Client: A proline, flanked by cysteine and methionine, stands out in a loop of my target, an archaeal UPF0033 domain-containing protein.

The target sequence is: MTPRADKQLNCVRMFCPMPVIKTKVELEKLQVGQILEIIADDPAAELDLPSLAKSTGHEVVAVEKTDKDIHVFIKKIK

My starting antibody Fv is: VH: QVQLQESGPGLVKPSETLSLTCTVSGFSVSNAILHWVRQAPGKGLEWLGVIYHNGTTRYNTPFTSRLTISVDTSKNQFSLKLSSVTAADTAVYYCARDVWGVFDHWGQGTLVTVSS VL: EIVLTQSPDFQSVTPKEKVTITCRASQSVDGALHWYQQKPDQSPKLLIKHATTLESGIPSRFSGSGSGTDFTLTINSLEAEDAATYYCQQSYSELLTFGQGTKLEIK

Folding the sequences together gives this model.
Amino acid sequence: MTPRADKQLNCVRMFCPMPVIKTKVELEKLQVGQILEIIADDPAAELDLPSLAKSTGHEVVAVEKTDKDIHVFIKKIK
Amino acid sequence: QVQLQESGPGLVKPSETLSLTCTVSGFSVSNAILHWVRQAPGKGLEWLGVIYHNGTTRYNTPFTSRLTISVDTSKNQFSLKLSSVTAADTAVYYCARDVWGVFDHWGQGTLVTVSS
Amino acid sequence: EIVLTQSPDFQSVTPKEKVTITCRASQSVDGALHWYQQKPDQSPKLLIKHATTLESGIPSRFSGSGSGTDFTLTINSLEAEDAATYYCQQSYSELLTFGQGTKLEIK
């Protein structure tokens, strides 16, 4: 079950910390309650993006892995 | 407290394999991104490679044929093997933890001398 | 490979002065540029992460600036304990690289 995202951020071929940096910027643009989907292929993103959500007070609502990509869904809480 | 500690022989003969272990505490190797970095005496820092939490490795170009990085989850350790060493491989070897692309914690470093 | 070139290689500096060290990348590294301090016989110590963010526990006299290809580490009022070698490092590429280092010496 894939959550519905309000916005998608493509971080494919970006390496740590670039997905984190880009995600911070995009989350600042969202309204509270909106969901950002981040697509990355750097293995680090699986650890980094949930860590970012926790440190900024947002919620990871799903993490989905494919053969090549990881999709992280973060809900803006505040 | 996060800590990393390198261990292994300080002297290795040319053509042999350099083998080091990094023992970590305060976090699990299965949930971490871990690097090896070295520094030849009087020289700058040189990145060797990384092992990700999922076991994927990436090695710096000059080392792709000689370097192996591996993890032992049961001992909370990760290791470096560098084959066919020469005097050019004499250096202080550091293990380090990667958080968001930065090395926030380093081991103390261990000197390995390659001497014929 | 992204080459990081630091300037100067070496600088003799007076306490209380402002010191500037530069790092130039051969191609854009966006904000993925970090600074470390290394004292003799010690491991490197993280100072600045992501170009501008001061690491916890680092004195506020240290600051970082820049984006893209040109980066600066500033020590606003030099202390004697700041004598060390300073390295920039990029993590933008899958192949991480360090600058060649800048050695600061007091007096």
């Amino acid at each position: 079950m894939t959550p519905r995202a309000d916005k998608q951020l493509n971080c494919v071929r970006m390496f740590c910390p670039m997905p984190v940096i880009k995600t911070k910027v995009e989350l600042e643009k969202l309204q509270v309650g909106q969901i950002l989907e981040i697509i990355a292929d750097d293995p680090a993103a699986e650890l980094d993006l949930p860590s970012l959500a926790k440190s900024t007070g947002h919620e990871v609502v799903a993490v989905e892995k494919t053969d090549k990509d990881i999709h992280v869904f973060i809900k803006k809480i505040k | 407290q996060v800590q990393l500690q390198e261990s292994g022989p300080g002297l290795v003969k040319p053509s042999e394999t350099l083998s080091l272990t990094c023992t970590v505490s305060g976090f699990s190797v299965s949930n971490a991104i871990l690097h090896w970095v070295r520094q030849a005496p009087g020289k700058g820092l040189e990145w060797l490679g990384v092992i990700y939490h999922n076991g994927t490795t990436r090695y710096n170009t000059p080392f792709t044929s000689r370097l192996t990085i591996s993890v032992d989850t049961s001992k909370n350790q990760f290791s470096l093997k560098l084959s066919s060493v020469t005097a050019a491989d004499t250096a202080v070897y550091y293990c380090a933890r990667d958080v968001w692309g930065v090395f926030d914690h380093w081991g103390q470093g261990t000197l390995v001398t390659v001497s014929s | 490979e992204i080459v990081l070139t630091q300037s100067p290689d070496f600088q003799s500096v007076t306490p209380k002065e402002k010191v500037t060290i530069t790092c130039r990348a051969s191609q854009s590294v966006d904000g993925a540029l970090h600074w470390y301090q290394q004292k003799p016989d010690q491991s490197p110590k993280l100072l600045i992460k992501h170009a501008t963010t001061l690491e916890s526990g680092i004195p506020s006299r240290f600051s970082g600036s820049g984006s893209g290809t040109d980066f600066t580490l500033t020590i606003n009022s030099l202390e004697a304990e700041d004598a060390a070698t300073y390295y920039c490092q990029q993590s933008y590429s899958e192949l991480l690289t360090f600058g060649q280092g800048t050695k600061l010496e007091i007096k």

How do they meet?

Consultant: That proline is P17. Target residues go unprefixed, H: and L: mark the heavy and light chains, and numbering is sequential along each. L:A32 and L:H50 rest on P17, L:E94 on F15, and L:Y92 and L:D30 on M18. L:D30 also forms a salt bridge with K22, and L:S91 hydrogen-bonds to the C16 backbone. The heavy chain covers the neighbouring helices through H:I33, H:Y52, H:H53 and H:W100. All structures and binding outcomes here are computational estimates, and none has been measured.

Client: With that as the template, what do the swaps H:H53W and L:H34Y do?

Consultant: H:H53, in CDR-H2, lies against P43, E46 and L47 and hydrogen-bonds to E46, while L:H34, in CDR-L1, grazes P17. This design ranks far worse. It has no reliable pose, so I can only suggest that the larger rings crowd the interface or cost that hydrogen bond.

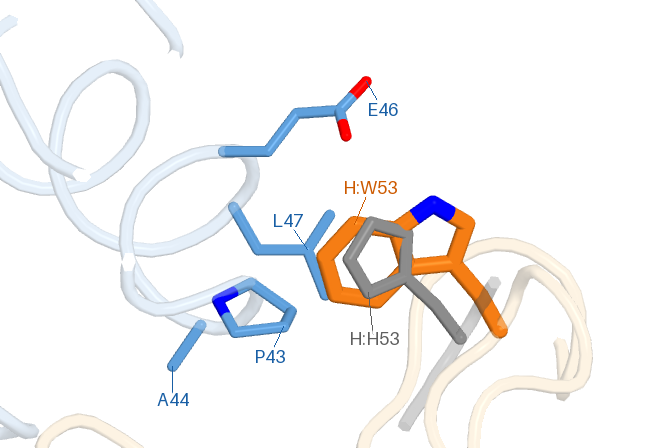
H:H53W beside P43, A44, E46 and L47, with the old side chain gray, the new one orange and target residues blue. These views use one predicted model apiece and draw its polar contacts as dashes; the text follows the consensus of the predictions, so the two can differ.

Client: What about L:S93V?

Consultant: This CDR-L3 serine just brushes F15. Predicted binding is weaker. Valine makes no more of F15, and the L:D30 salt bridge to K22 disappears, perhaps because the branched side chain shifts the adjoining loops.

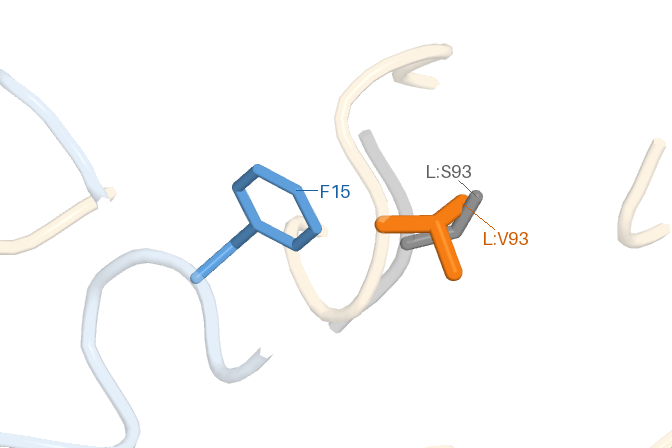
L:S93V next to F15.

Client: And L:A32D with L:Y92A?

Consultant: L:A32 in CDR-L1 sits on P17, and L:Y92 in CDR-L3 covers M18. The design scores far below the template, with no dependable placement. Burying a charge against proline and stripping an aromatic ring from methionine could each be costly.

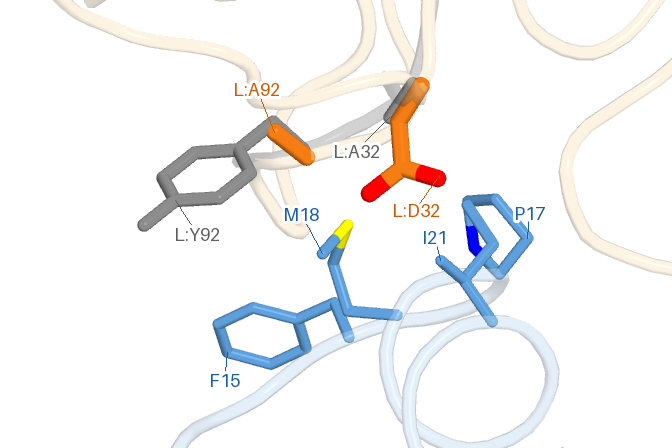
L:A32D and L:Y92A laid onto the template's pose, near F15, P17, M18 and I21.

Client: How does H:N54I fare alongside L:A32V?

Consultant: H:N54 in CDR-H2 skims P43, and L:A32 meets P17. The modelled interface deteriorates sharply, leaving no trustworthy contacts to read. Valine may be too large beside P17, or isoleucine may disturb CDR-H2.

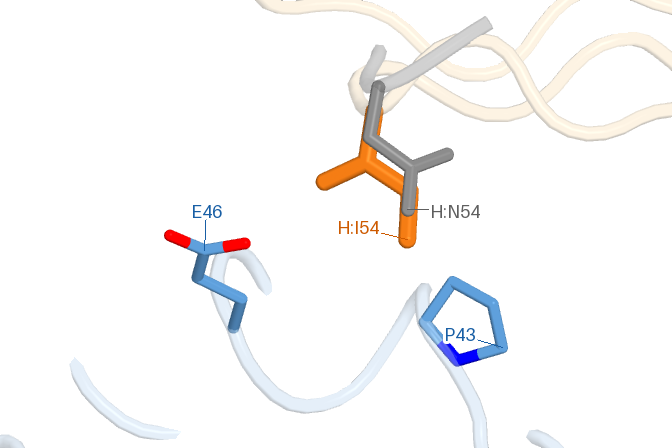
H:N54I superimposed on the template's pose, with P43 and E46.

Client: Suppose the only swap is H:G101F.

Consultant: That CDR-H3 glycine lightly touches C16 and P17. Predicted binding is much weaker, and no convincing complex emerges. There is probably no room for a ring, or the loop needs a backbone shape that glycine adopts most easily.

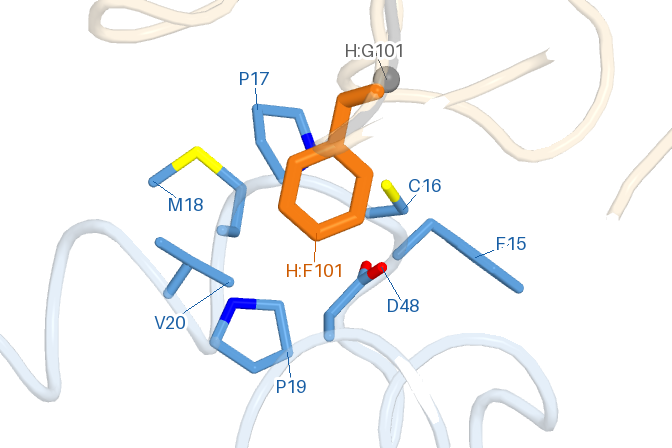
H:G101F laid onto the template's pose, among target residues F15 through V20 and D48.

Client: What if it is H:G101S, together with H:A32L?

Consultant: The glycine borders C16 and P17, and H:A32 in CDR-H1 only just reaches L47. This pair ranks far worse, with its placement uncertain. Even serine may be too much here, although the bulkier leucine could equally be responsible.

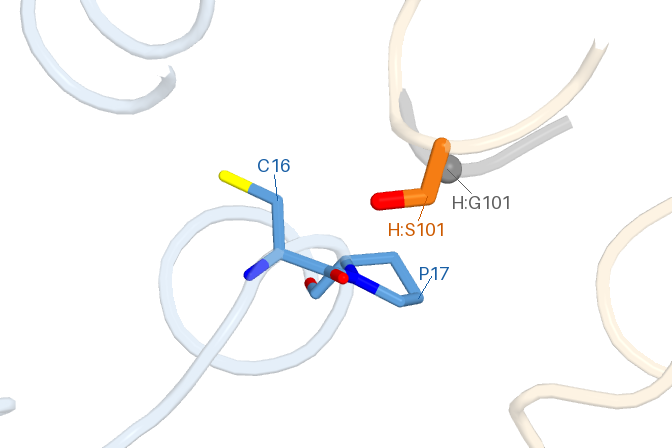
H:G101S beside C16 and P17.

Client: What does H:N54D do alone?

Consultant: The asparagine has only its glancing contact with P43. The design falls far below the template and lacks a credible pose. So slight a contact doesn't explain that. Aspartate is nearly the same size, so the amide may support the CDR-H2 turn, or a negative charge may sit poorly near D42 and E46.

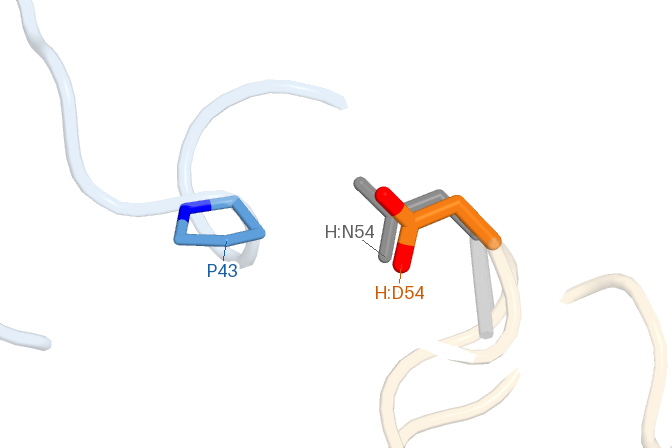
H:N54D overlaid on the template's pose, near P43.

Client: How about H:V99I and H:V102T?

Consultant: Neither CDR-H3 valine holds a lasting contact with the target. The design ranks better and becomes the template. The new residues make no lasting contact either, and the L:D30 salt bridge to K22 is lost, so contacts don't account for the gain. One or both swaps might help shape the loop around H:W100.

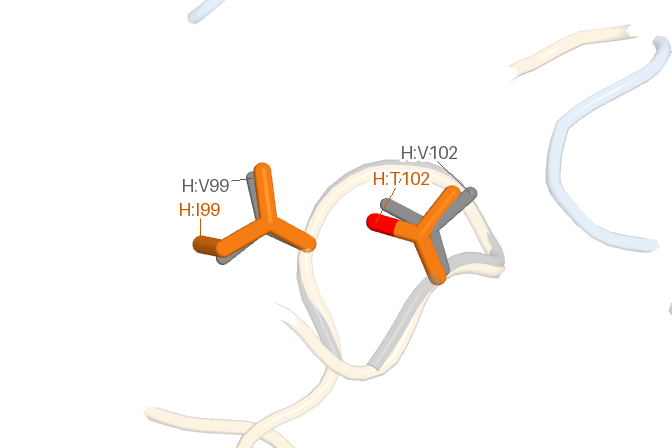
H:V99I and H:V102T, with no target residue close enough to draw.

Client: On that template, what comes of H:N54Y?

Consultant: The asparagine still sits at the edge of P43. Predicted binding is far weaker, with no well-defined pose. Aspartate and tyrosine each fare badly alone, as does isoleucine in a pair, which points to a structural role for asparagine more than to a problem of charge.

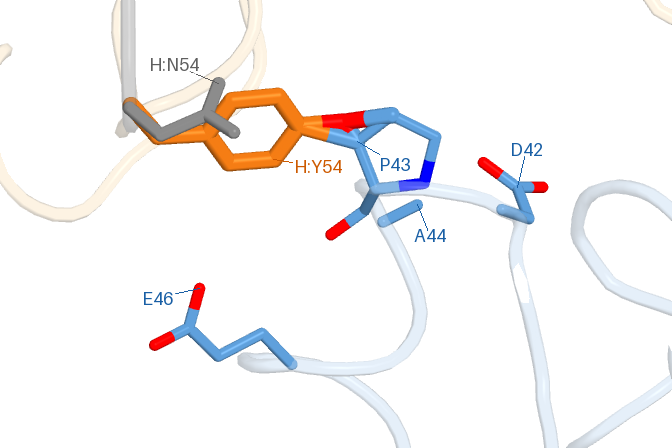
H:N54Y with D42, P43, A44 and E46.

Client: And H:D98I?

Consultant: This CDR-H3 aspartate has marginal contact with C16. The modelled interface improves, and the swap joins the template. Isoleucine has no persistent target contact, and H:Y52 loses its packing against A44, so the cause is unclear. Removing a charge beside a largely nonpolar target loop may lower the cost of shedding water.

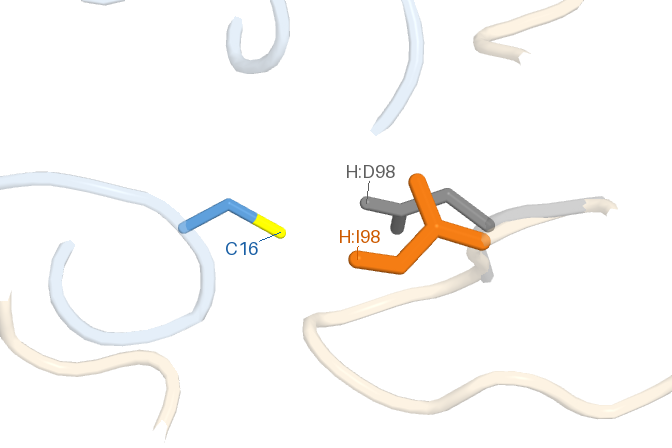
H:D98I near C16.

Client: What happens with L:G31I?

Consultant: The glycine, in CDR-L1, scarcely reaches I21. This design scores above the template and replaces it. The isoleucine now packs against I21, probably covering a hydrophobic spot on the helix that glycine leaves open.

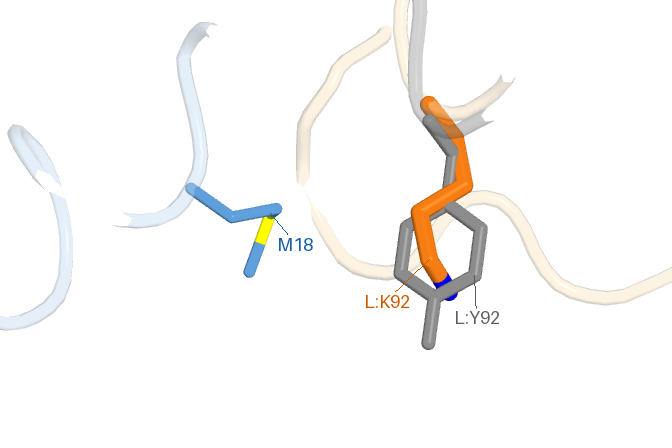
L:G31I beside I21.

Client: Where does H:R58K with L:Y92K land?

Consultant: H:R58 in CDR-H2 has no stable target contact, whereas L:Y92 lies against M18. The design ranks much worse. H:K58 likewise stays unengaged, and L:K92 merely brushes F15 and M18. Trading aromatic packing for a flexible, charged chain is the likelier cause, though neither swap is isolated.

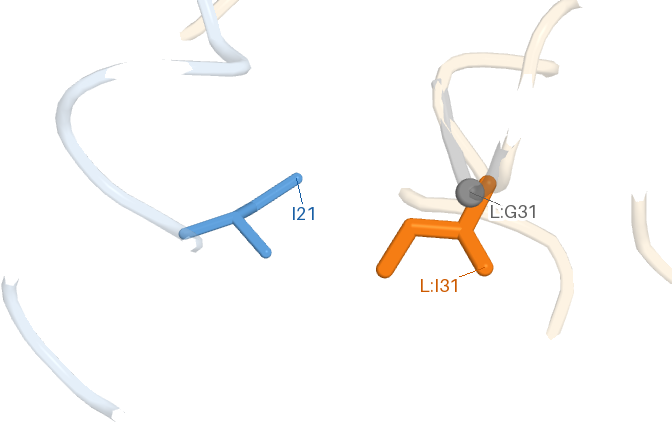
L:Y92K beside M18.

Client: What of H:W100Y combined with L:H50V?

Consultant: H:W100 in CDR-H3 spans V20, D48, S51 and L52, and L:H50 in CDR-L2 rests on P17. The modelled interface deteriorates greatly. Tyrosine keeps V20 and D48 and hydrogen-bonds to S51, but gives up L52. Valine packs against I21 instead of P17, and L:A32 also loses its P17 packing, while L:S91 regains a hydrogen bond to the C16 backbone. The added hydrogen bonds apparently cannot repay the lost nonpolar coverage.

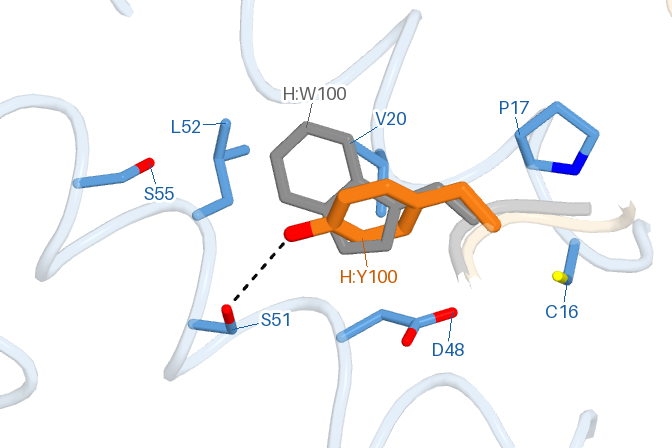
H:W100Y among C16, P17, V20, D48, S51, L52 and S55.

Client: And H:G101K plus L:S91N?

Consultant: In this template both old residues lightly touch C16 and P17, and L:S91, in CDR-L3, also grazes F15. The pair scores far below the template and cannot be placed reliably. Both swaps add bulk at the same target loop, so crowding is plausible.

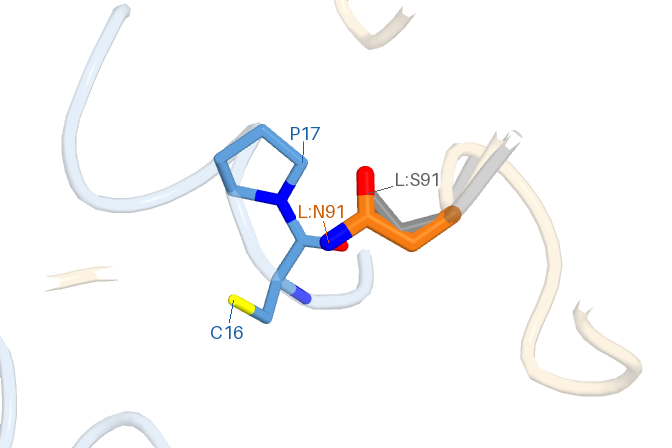
L:S91N next to C16 and P17.

Client: How does H:G101L do by itself?

Consultant: The glycine again lies just against C16 and P17. Predicted binding is much weaker, with no settled pose. Leucine and phenylalanine each do this alone, and the paired serine and lysine swaps are consistent with a need for glycine's small size or backbone freedom.

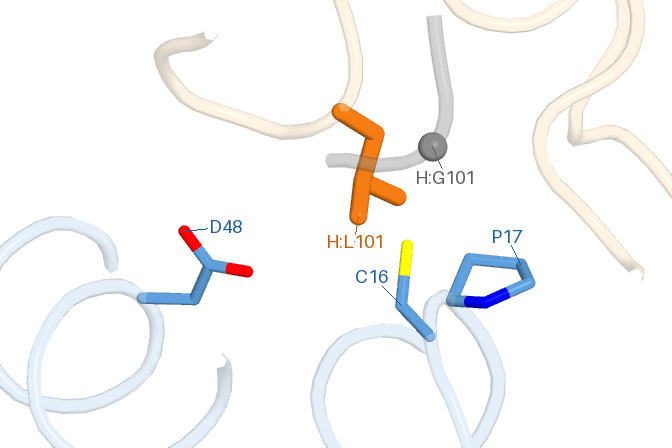
H:G101L with C16, P17 and D48.

Client: Which design ranks best overall?

Consultant: The one carrying H:D98I, H:V99I, H:V102T and L:G31I. It ranks far better than the start, and its interface is predicted with confidence.

Its sequence is: VH: QVQLQESGPGLVKPSETLSLTCTVSGFSVSNAILHWVRQAPGKGLEWLGVIYHNGTTRYNTPFTSRLTISVDTSKNQFSLKLSSVTAADTAVYYCARIIWGTFDHWGQGTLVTVSS VL: EIVLTQSPDFQSVTPKEKVTITCRASQSVDIALHWYQQKPDQSPKLLIKHATTLESGIPSRFSGSGSGTDFTLTINSLEAEDAATYYCQQSYSELLTFGQGTKLEIK

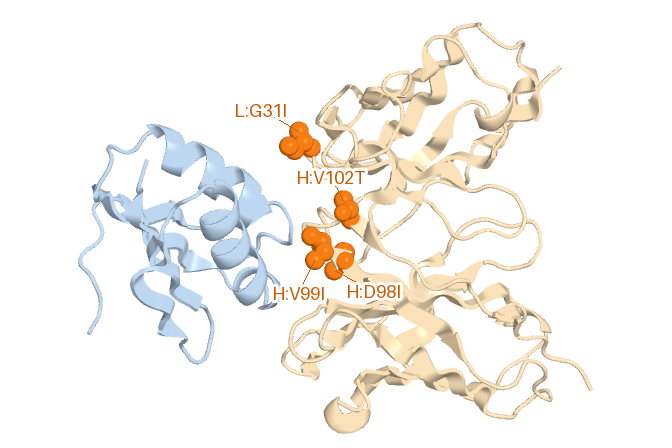
The whole final complex, with the target pale blue, the binder pale orange and side chains that differ from the start as orange spheres.

Client: So what does this target want from a binder?

Consultant: The predictions favor close, largely nonpolar coverage from F15 to I21: small L:A32 and the L:H50 ring on P17, aromatic L:Y92 on M18, and hydrophobic L:I31 on I21, with L:D30 and L:E94 packing alongside. On the helices, they favor the broad H:W100 ring across V20, D48, S51 and L52, with H:I33 on A44 and L47, H:Y52 on P43, and H:H53 hydrogen-bonding to E46. Apart from L:I31, these preferences rest on paired swaps or modelled contacts alone.

In CDR-H3, they favor isoleucine over aspartate at H:98, and H:I99 with H:T102 as a pair. The best design does without the K22 salt bridge. Avoid adding charge or bulk against P17 and shrinking the aromatic contacts, and keep H:G101 and H:N54, which touch the target only lightly yet rank far better than the replacements tried.